The target is a RelE/StbE family addiction module toxin from Bacillota: MKYKIRINPMAIADVQEIKTYIAEDNPEAAIQMGAVIYSKIENLADFPEMGVSLGAKINLKTDYRFLVCGAYLVFYKIEGEFVSVYRILNGARDYLTVLFSEESSEN

The starting binder is a 125-residue nanobody: QVQLQESGGGLVQPGGSLRLSCAASGFPFDGYYMSWVRQAPGEGREWVSYISMTAGSTYYADSVKGRFTIARDNVKNTLYLLMDSLKSDDTAVYYCARADFFAPGSGFREEDYVWGQGTQVTVSS

The predicted pose of the binder on its target:
Amino acid sequence: MKYKIRINPMAIADVQEIKTYIAEDNPEAAIQMGAVIYSKIENLADFPEMGVSLGAKINLKTDYRFLVCGAYLVFYKIEGEFVSVYRILNGARDYLTVLFSEESSEN
Amino acid sequence: QVQLQESGGGLVQPGGSLRLSCAASGFPFDGYYMSWVRQAPGEGREWVSYISMTAGSTYYADSVKGRFTIARDNVKNTLYLLMDSLKSDDTAVYYCARADFFAPGSGFREEDYVWGQGTQVTVSS
Repeated sequence: MKYKIRINPMAIADVQEIKTYIAEDNPEAAIQMGAVIYSKIENLADFPEMGVSLGAKINLKTDYRFLVCGAYLVFYKIEGEFVSVYRILNGARDYLTVLFSEESSEN
Repeated sequence: QVQLQESGGGLVQPGGSLRLSCAASGFPFDGYYMSWVRQAPGEGREWVSYISMTAGSTYYADSVKGRFTIARDNVKNTLYLLMDSLKSDDTAVYYCARADFFAPGSGFREEDYVWGQGTQVTVSS
């Protein structure tokens, strides 16, 4: 049984931002990077646990997992029958602040 | 604003072929699964096909498998449905739809999709 993939609009906007940044120097590379990112996300429908558990890596209680895609990390969670992609951020960035700000602002 | 505009429908004889197109704008097309859904006269909407963001995976209803081909062009932001070996049972309004999640073969709710206006396909001698 395949998982249902849903991508948070913020994560889709993250991909557009990445593509815009790359396209300033290389429009073909920008298209290719977008395709690579979404292709790795598509694989989560069959292999939802293929990403790295963030909680195990940083000894923190969180359900986040991530895929590595070049310089970028695709942050997602397995939530019931869904794989929910939350953000797609440069790995050199302070992504923990970005991720946990979003969770703490749930109302 | 999100827009989906279908074209390519028409009248065709049984055994004939058609290519439907759907021009998409107002959203990041390559970030979404896309689908075709049809509605025959007097019936509810029936999903026909899904295609993944990169076209790496395609899915078809049993009624069209082997005869229809879904495709997308992420540079032109266009979705296609290539229909071969058309039968009278394929007569319907065909809708382009943006799917917010991948759910082939499950029941669908119209509110989970963003819809185009539809294009009529009529298969009659």

The site spans the target's strands, including Lys4 to Ile7, and a helical surface carrying Ile12, Gln16, Lys19, Tyr38 and Glu42. At the start, the binder's CDR1 packs against target Ile12 and Gln16 and forms a salt bridge to Lys19. CDR2 gathers around target Glu42, and CDR3 lies along the strands.

Numbering is sequential along each chain, with no antibody scheme, and every mutation is in the binder. All structures and binding effects here come from computation, not measurement.

## Trial 1: S52R and T54I

The S52R and T54I changes seem to hurt predicted binding. Binder Ser52 and Thr54 both hydrogen-bond to target Glu42, and the variant has no reliable pose. Small hydroxyl side chains may suit this carboxylate better than bulky ones, even a positively charged arginine.

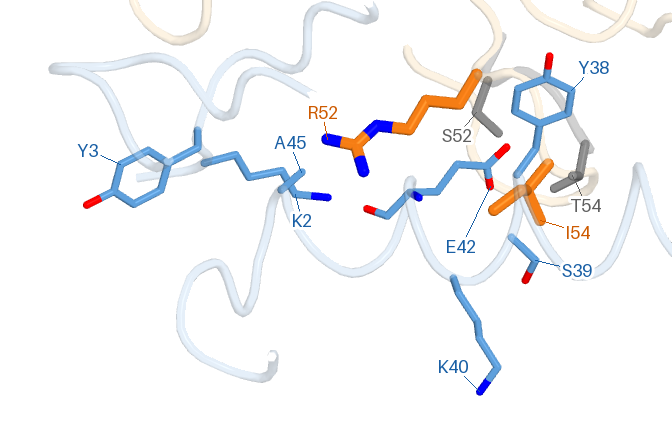
S52R and T54I are laid onto the earlier pose, with old side chains gray, new ones orange, and target residues, including Tyr38 and Glu42, blue. In every panel, a dashed line is a polar contact in that particular model; only those that persist from model to model count as bonds in the text.

## Trial 2: F102W and S106P

After F102W and S106P, the binder is predicted to gain affinity. Binder Phe102 contacts target Lys2 and Ala45 and bonds to the Ile5 backbone; the larger Trp102 rests on target Phe82 instead. Binder Ala103 leaves target Lys4, and neither residue at 106 makes a lasting contact. Aromatic packing or a loop stiffened by proline could explain the gain. Both mutations are carried forward.

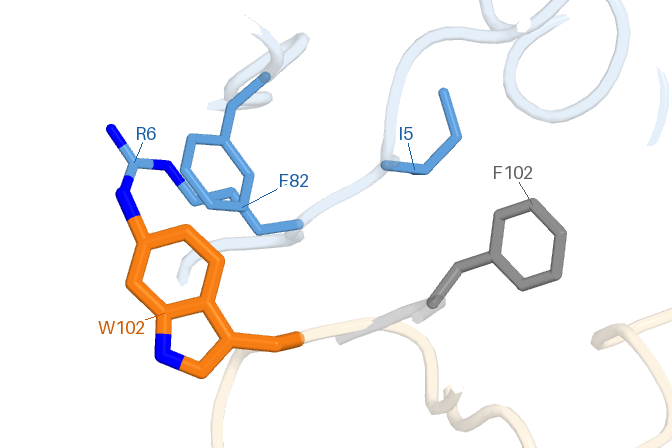
F102W appears near target Ile5, Arg6 and Phe82, with the old binder laid onto the new pose.

## Trial 3: T54I and W102Y

Should the binder carry T54I and W102Y, its affinity is expected to fall. Binder Ile54 keeps threonine's packing and backbone bond but has no hydroxyl for target Glu42, which also loses packing from binder Ser52. New contacts apparently do not compensate: binder Gly56 bonds to Glu42 through its backbone, and Tyr102 reaches target Arg6 as well as Phe82.

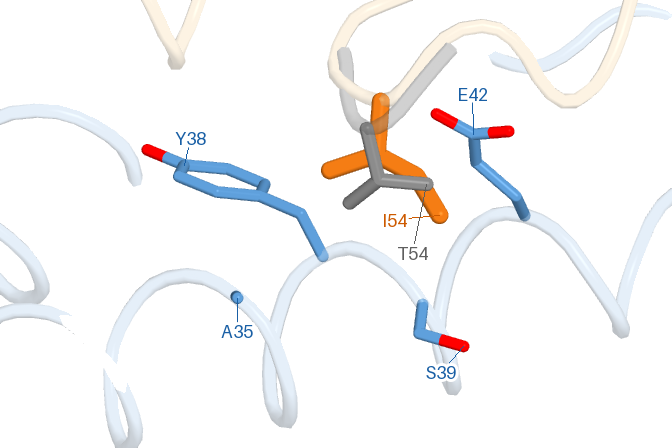
T54I is shown with target Ala35, Tyr38, Ser39 and Glu42.

## Trial 4: T54F and A103S

The T54F and A103S changes seem to hurt badly in the prediction, and no dependable pose emerges. Binder Ala103 only grazes target Ile5, whereas Thr54 sits against the target helix. Suspicion therefore falls on the phenyl ring, which adds bulk and removes a hydroxyl.

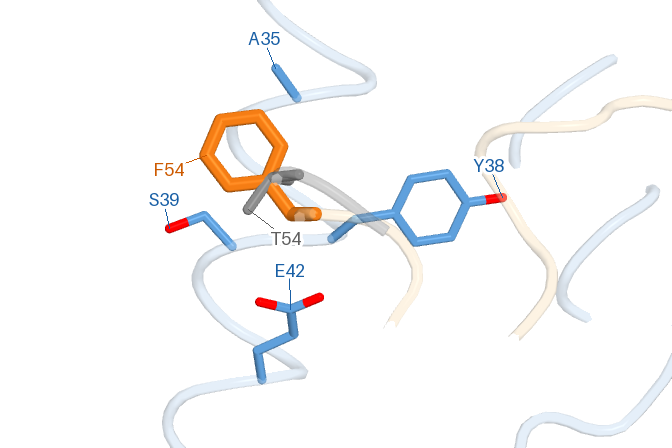
T54F is drawn beside target Tyr38, Ser39 and Glu42.

## Trial 5: F101G and W102F

After F101G and W102F, modelled affinity rises above that of the best design so far. Binder Gly101 gives up phenylalanine's packing on target Pro9 but keeps the backbone hydrogen bond to Ile7, suggesting that the ring is dispensable. Binder residue 102 moves from target Phe82 to Arg6, whose long side chain can accommodate an aromatic face. Both mutations are kept, though their shares of the gain are unknown.

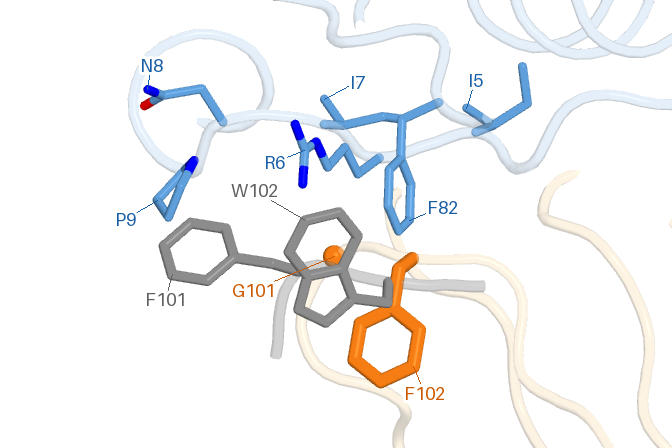
F101G and W102F appear with target Arg6, Ile7, Pro9 and Phe82.

## Trial 6: Y33F and G101T

With Y33F and G101T, affinity is expected to fall sharply. Binder Phe33 packs against target Ile5, which tyrosine only brushes, but the pose shifts. Two backbone bonds disappear, from binder 101 to target Ile7 and from binder Ala103 to target Ile5, and Thr101 merely skims target Pro9. Since the larger phenylalanine allows the Ile7 bond, threonine's branching near the backbone may be the trouble.

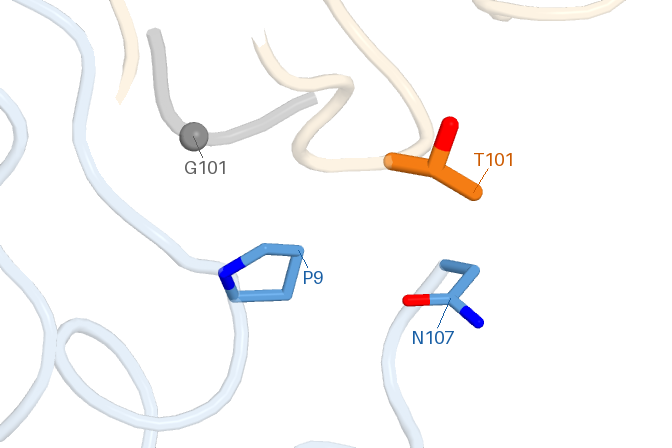
G101T appears with target Pro9 and Asn107, with the old binder laid onto the new pose.

## Trial 7: M53T and G56Y

The M53T and G56Y changes seem to weaken predicted binding greatly. Binder Met53 spans target Ile7, Tyr38 and Glu42, while binder Gly56 lies at the edge of that glutamate. The variant cannot be placed reliably, but threonine may be too short for the span, and tyrosine may crowd the loop.

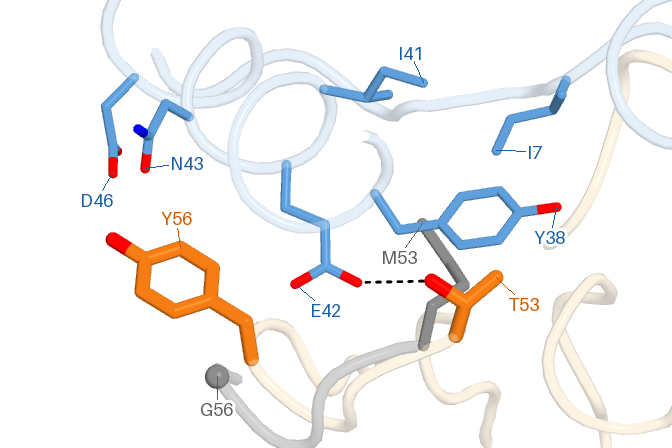
M53T and G56Y are shown with target Ile7, Tyr38 and Glu42.

## Trial 8: S52Y and G101E

After S52Y and G101E, the binder shows a large computed loss in affinity and has no trustworthy pose. Tyrosine probably holds its hydroxyl too far out to replace binder Ser52's bond to target Glu42. Glutamate at 101 may also disturb the backbone pairing with target Ile7.

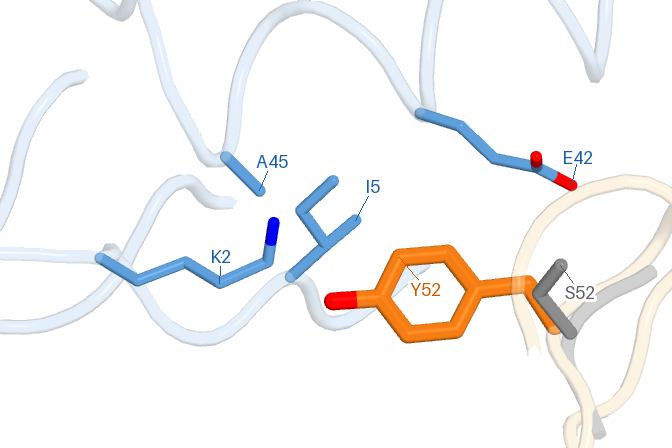
S52Y is drawn with target Lys2, Ile5, Glu42 and Ala45.

## Trial 9: D30E and F102Y

Should the binder carry D30E and F102Y, its predicted affinity drops. The longer binder Glu30 keeps the salt bridge to target Lys19 and adds packing against Lys19 and Tyr38. Binder Tyr102 retains target Arg6 and adds Phe82. These contacts do not explain the loss.

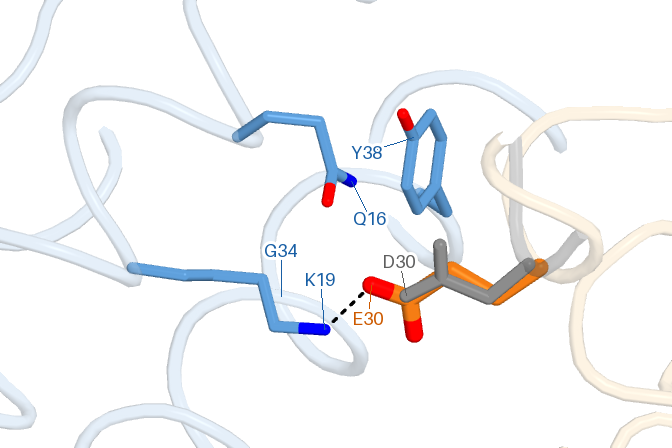
D30E appears beside target Gln16, Lys19 and Tyr38.

## Trial 10: P28T and M53L

The P28T and M53L changes seem very costly to modelled binding, leaving no credible pose. Threonine replaces binder Pro28's rigid ring, which rests on target Ile12 and Gln16. Leucine is as nonpolar as methionine, but its branched shape may fit poorly against target Ile7 and Tyr38. Either mutation could be responsible.

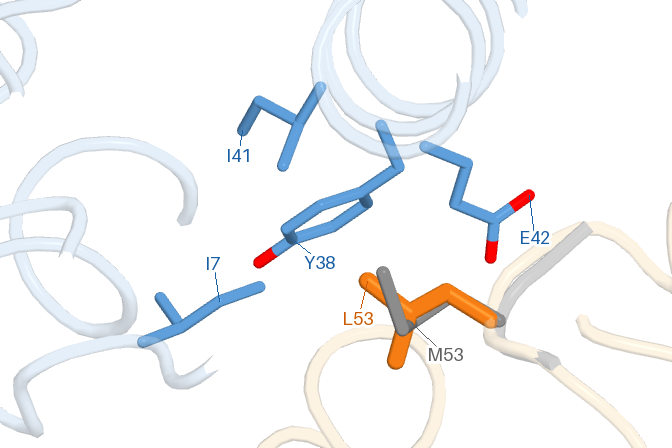
M53L is shown with target Ile7, Tyr38, Ile41 and Glu42.

## Trial 11: P28T and T54L

After P28T and T54L, predicted affinity lies far below that of the best design so far. Again the pose is uncertain. Leucine cannot replace binder Thr54's side-chain bond to target Glu42, but the loss of proline against target Ile12 may matter as much.

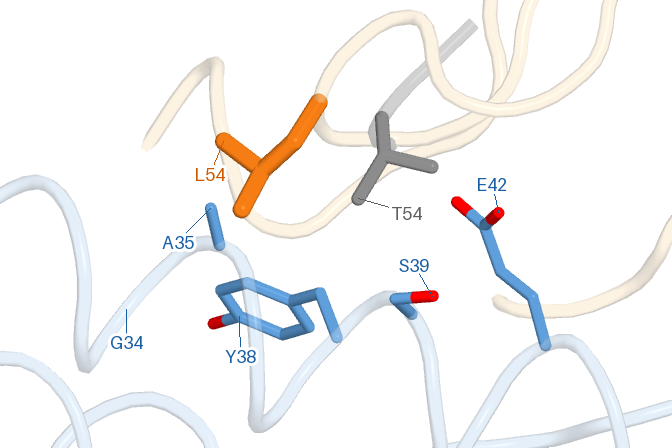
T54L is drawn near target Ala35, Tyr38, Ser39 and Glu42.

## Trial 12: Y32H and F102L

If the binder carries Y32H and F102L, its affinity is expected to decline. Binder Tyr32 packs against target Ile12, which the smaller, more polar histidine hardly reaches. Binder Leu102 contacts target Phe82 in place of Arg6. Both positions may prefer a broad aromatic surface.

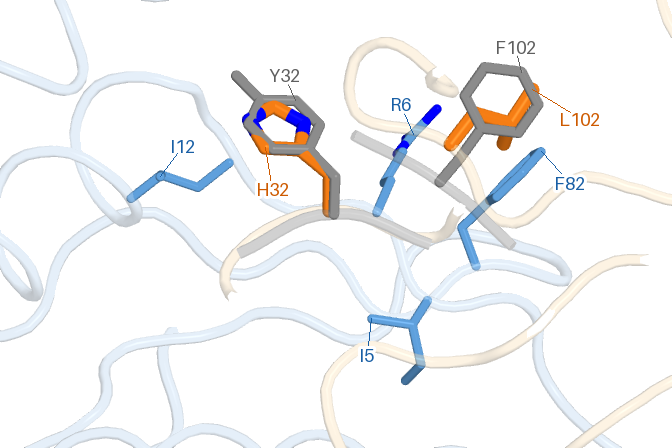
Y32H and F102L appear with target Arg6, Ile12 and Phe82.

## Trial 13: F102W and P104G

The F102W and P104G changes seem to help predicted binding. Where binder Phe102 packs only against target Arg6, Trp102 covers Arg6, Ile7, Asn8, Ser84 and Tyr86. Binder Gly104 lightly touches target Ile5 and Arg6, while proline has no steady contact. The backbone pairing also moves: binder Ala103 leaves target Ile5 and takes over the Ile7 bond from binder Gly101.

Tryptophan reaches only target Phe82 in trial 2, so the glycines at 101 and 104 may let the loop seat it differently. Both mutations are carried forward.

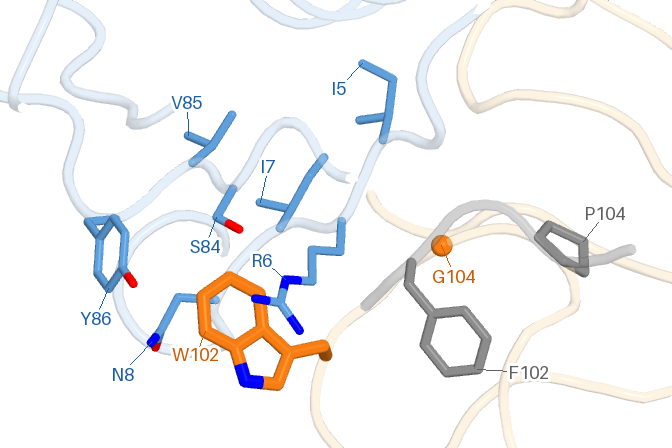
F102W and P104G appear with target Arg6, Ile7, Asn8, Ser84 and Tyr86, with the old binder laid onto the new pose.

## Trial 14: P28M and G31F

After P28M and G31F, the binder shows a steep predicted loss in affinity, with no settled pose. Binder Gly31 lies just within reach of target Ile7, Ile12 and Tyr38, where a phenyl ring may not fit. Methionine also trades binder Pro28's compact ring for a flexible chain.

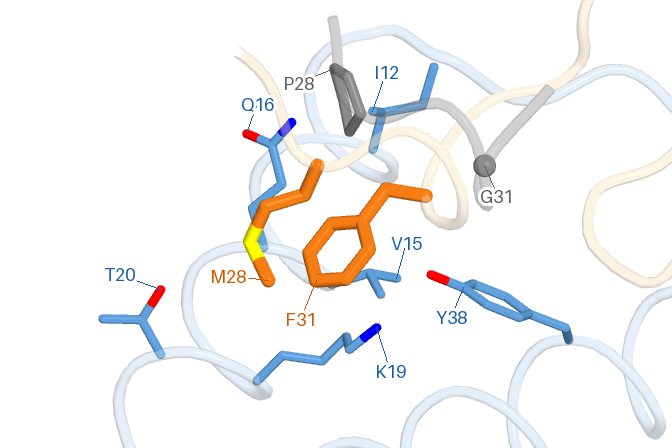
P28M and G31F are shown with target Ile12, Gln16 and Tyr38.

## Trial 15: S52R and W102F

Should the binder carry S52R and W102F, its computed affinity falls a long way. As with the earlier arginine at 52, no reliable pose results. Arginine probably overfills the space beside target Glu42, and phenylalanine offers the target strands less surface than tryptophan.

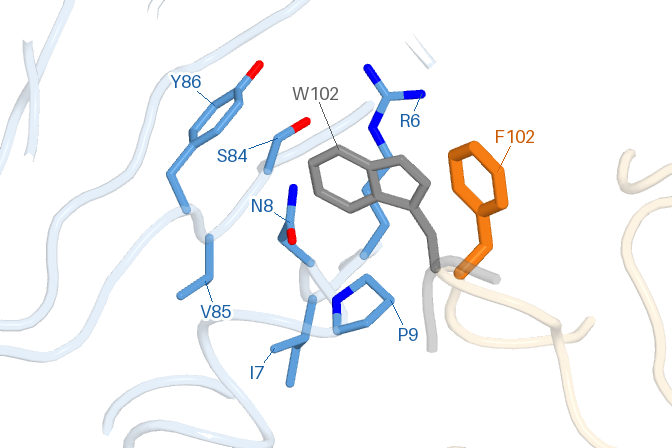
W102F is drawn with target Arg6, Asn8, Ser84 and Tyr86.

## Trial 16: S52L and S57R

The S52L and S57R changes seem to damage predicted binding severely. Binder Leu52 contacts target Glu42 without serine's hydrogen bond. Replacing a marginal serine contact, binder Arg57 bonds to the Glu42 backbone and forms a salt bridge with target Asp46, but approaches the like charge of target Lys2.

The pose shifts: binder Asp30 gains packing on target Tyr38, while binder Tyr33 loses target Ile5 and binder Ala103 loses its bond to target Ile7. The new contacts apparently cannot repay these losses.

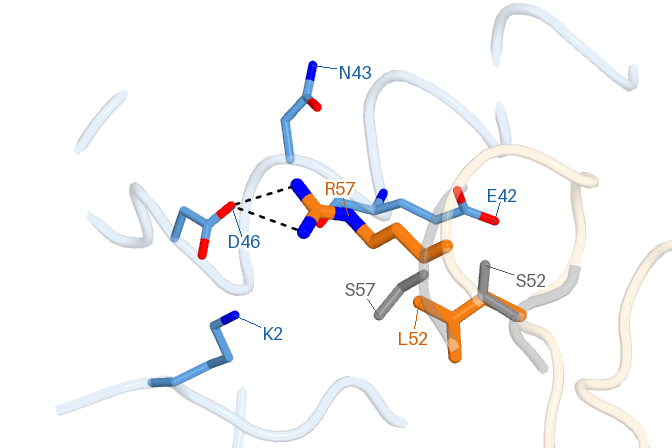
S52L and S57R appear with target Lys2, Glu42 and Asp46.

## Trial 17: S52D and G56A

After S52D and G56A, the binder is expected to lose much affinity, and its placement is unresolved. Aspartate puts a negative charge where binder Ser52 bonds to target Glu42, so repulsion is a likely cause. Alanine may also restrict the loop at binder Gly56, close to the same glutamate.

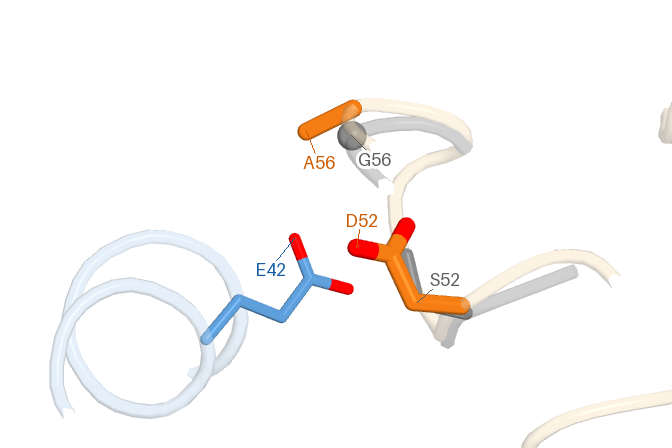
S52D and G56A are shown beside target Glu42.

## Trial 18: T54I and W102Y

With T54I and W102Y, modelled affinity falls sharply. As in trial 3, target Glu42 loses the hydroxyl bond from binder Thr54 and packing from Ser52, while gaining a backbone bond from Gly56. Binder Tyr102 keeps only target Arg6. The same pair costs more here, plausibly because tryptophan now has a broader patch to give up.

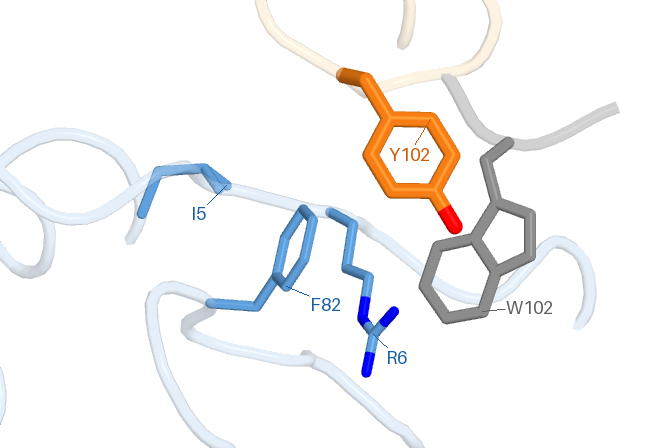
W102Y appears with target Ile5, Arg6 and Phe82, with the old binder laid onto the new pose.

## The final design and what the target favors

The best design overall comes from trial 13 and differs from the start by F101G, F102W, P104G and S106P: QVQLQESGGGLVQPGGSLRLSCAASGFPFDGYYMSWVRQAPGEGREWVSYISMTAGSTYYADSVKGRFTIARDNVKNTLYLLMDSLKSDDTAVYYCARADGWAGGPGFREEDYVWGQGTQVTVSS

It is predicted to bind far better than the start, with moderate confidence in the modelled interface.

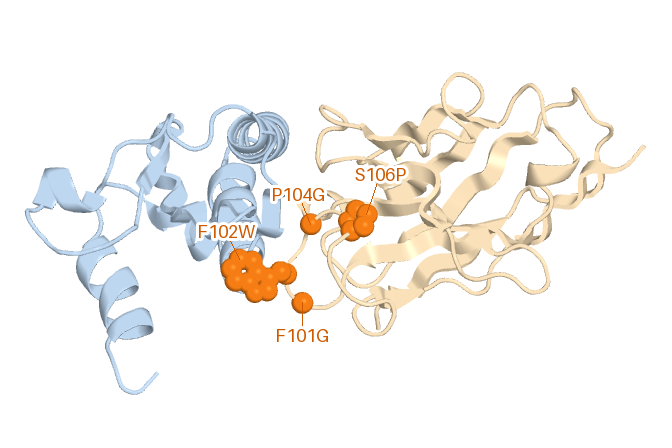
The final complex shows the target in pale blue, the binder in pale orange, and side chains that differ from the start as orange spheres.

Because the mutations come in pairs, preferences at single positions are inferences. In CDR2, the predictions favor small hydroxyl side chains, Ser52 and Thr54, around target Glu42, with flexible, nonpolar Met53 reaching target Ile7 and Tyr38. In CDR1, they favor rigid Pro28 and aromatic Tyr32 on target Ile12, aromatic Tyr33 on target Ile5, and acidic Asp30 opposite target Lys19. In CDR3, they favor Trp102 spread over the target strands from Arg6 to Tyr86, with glycines at 101 and 104 and the Ala103 backbone paired to target Ile7.

The predictions disfavor bulk or charge at binder 52, hydrophobic replacements at 54, larger residues at Gly31 and Gly56, and new side-chain contacts that come at the cost of backbone pairing with the target strand.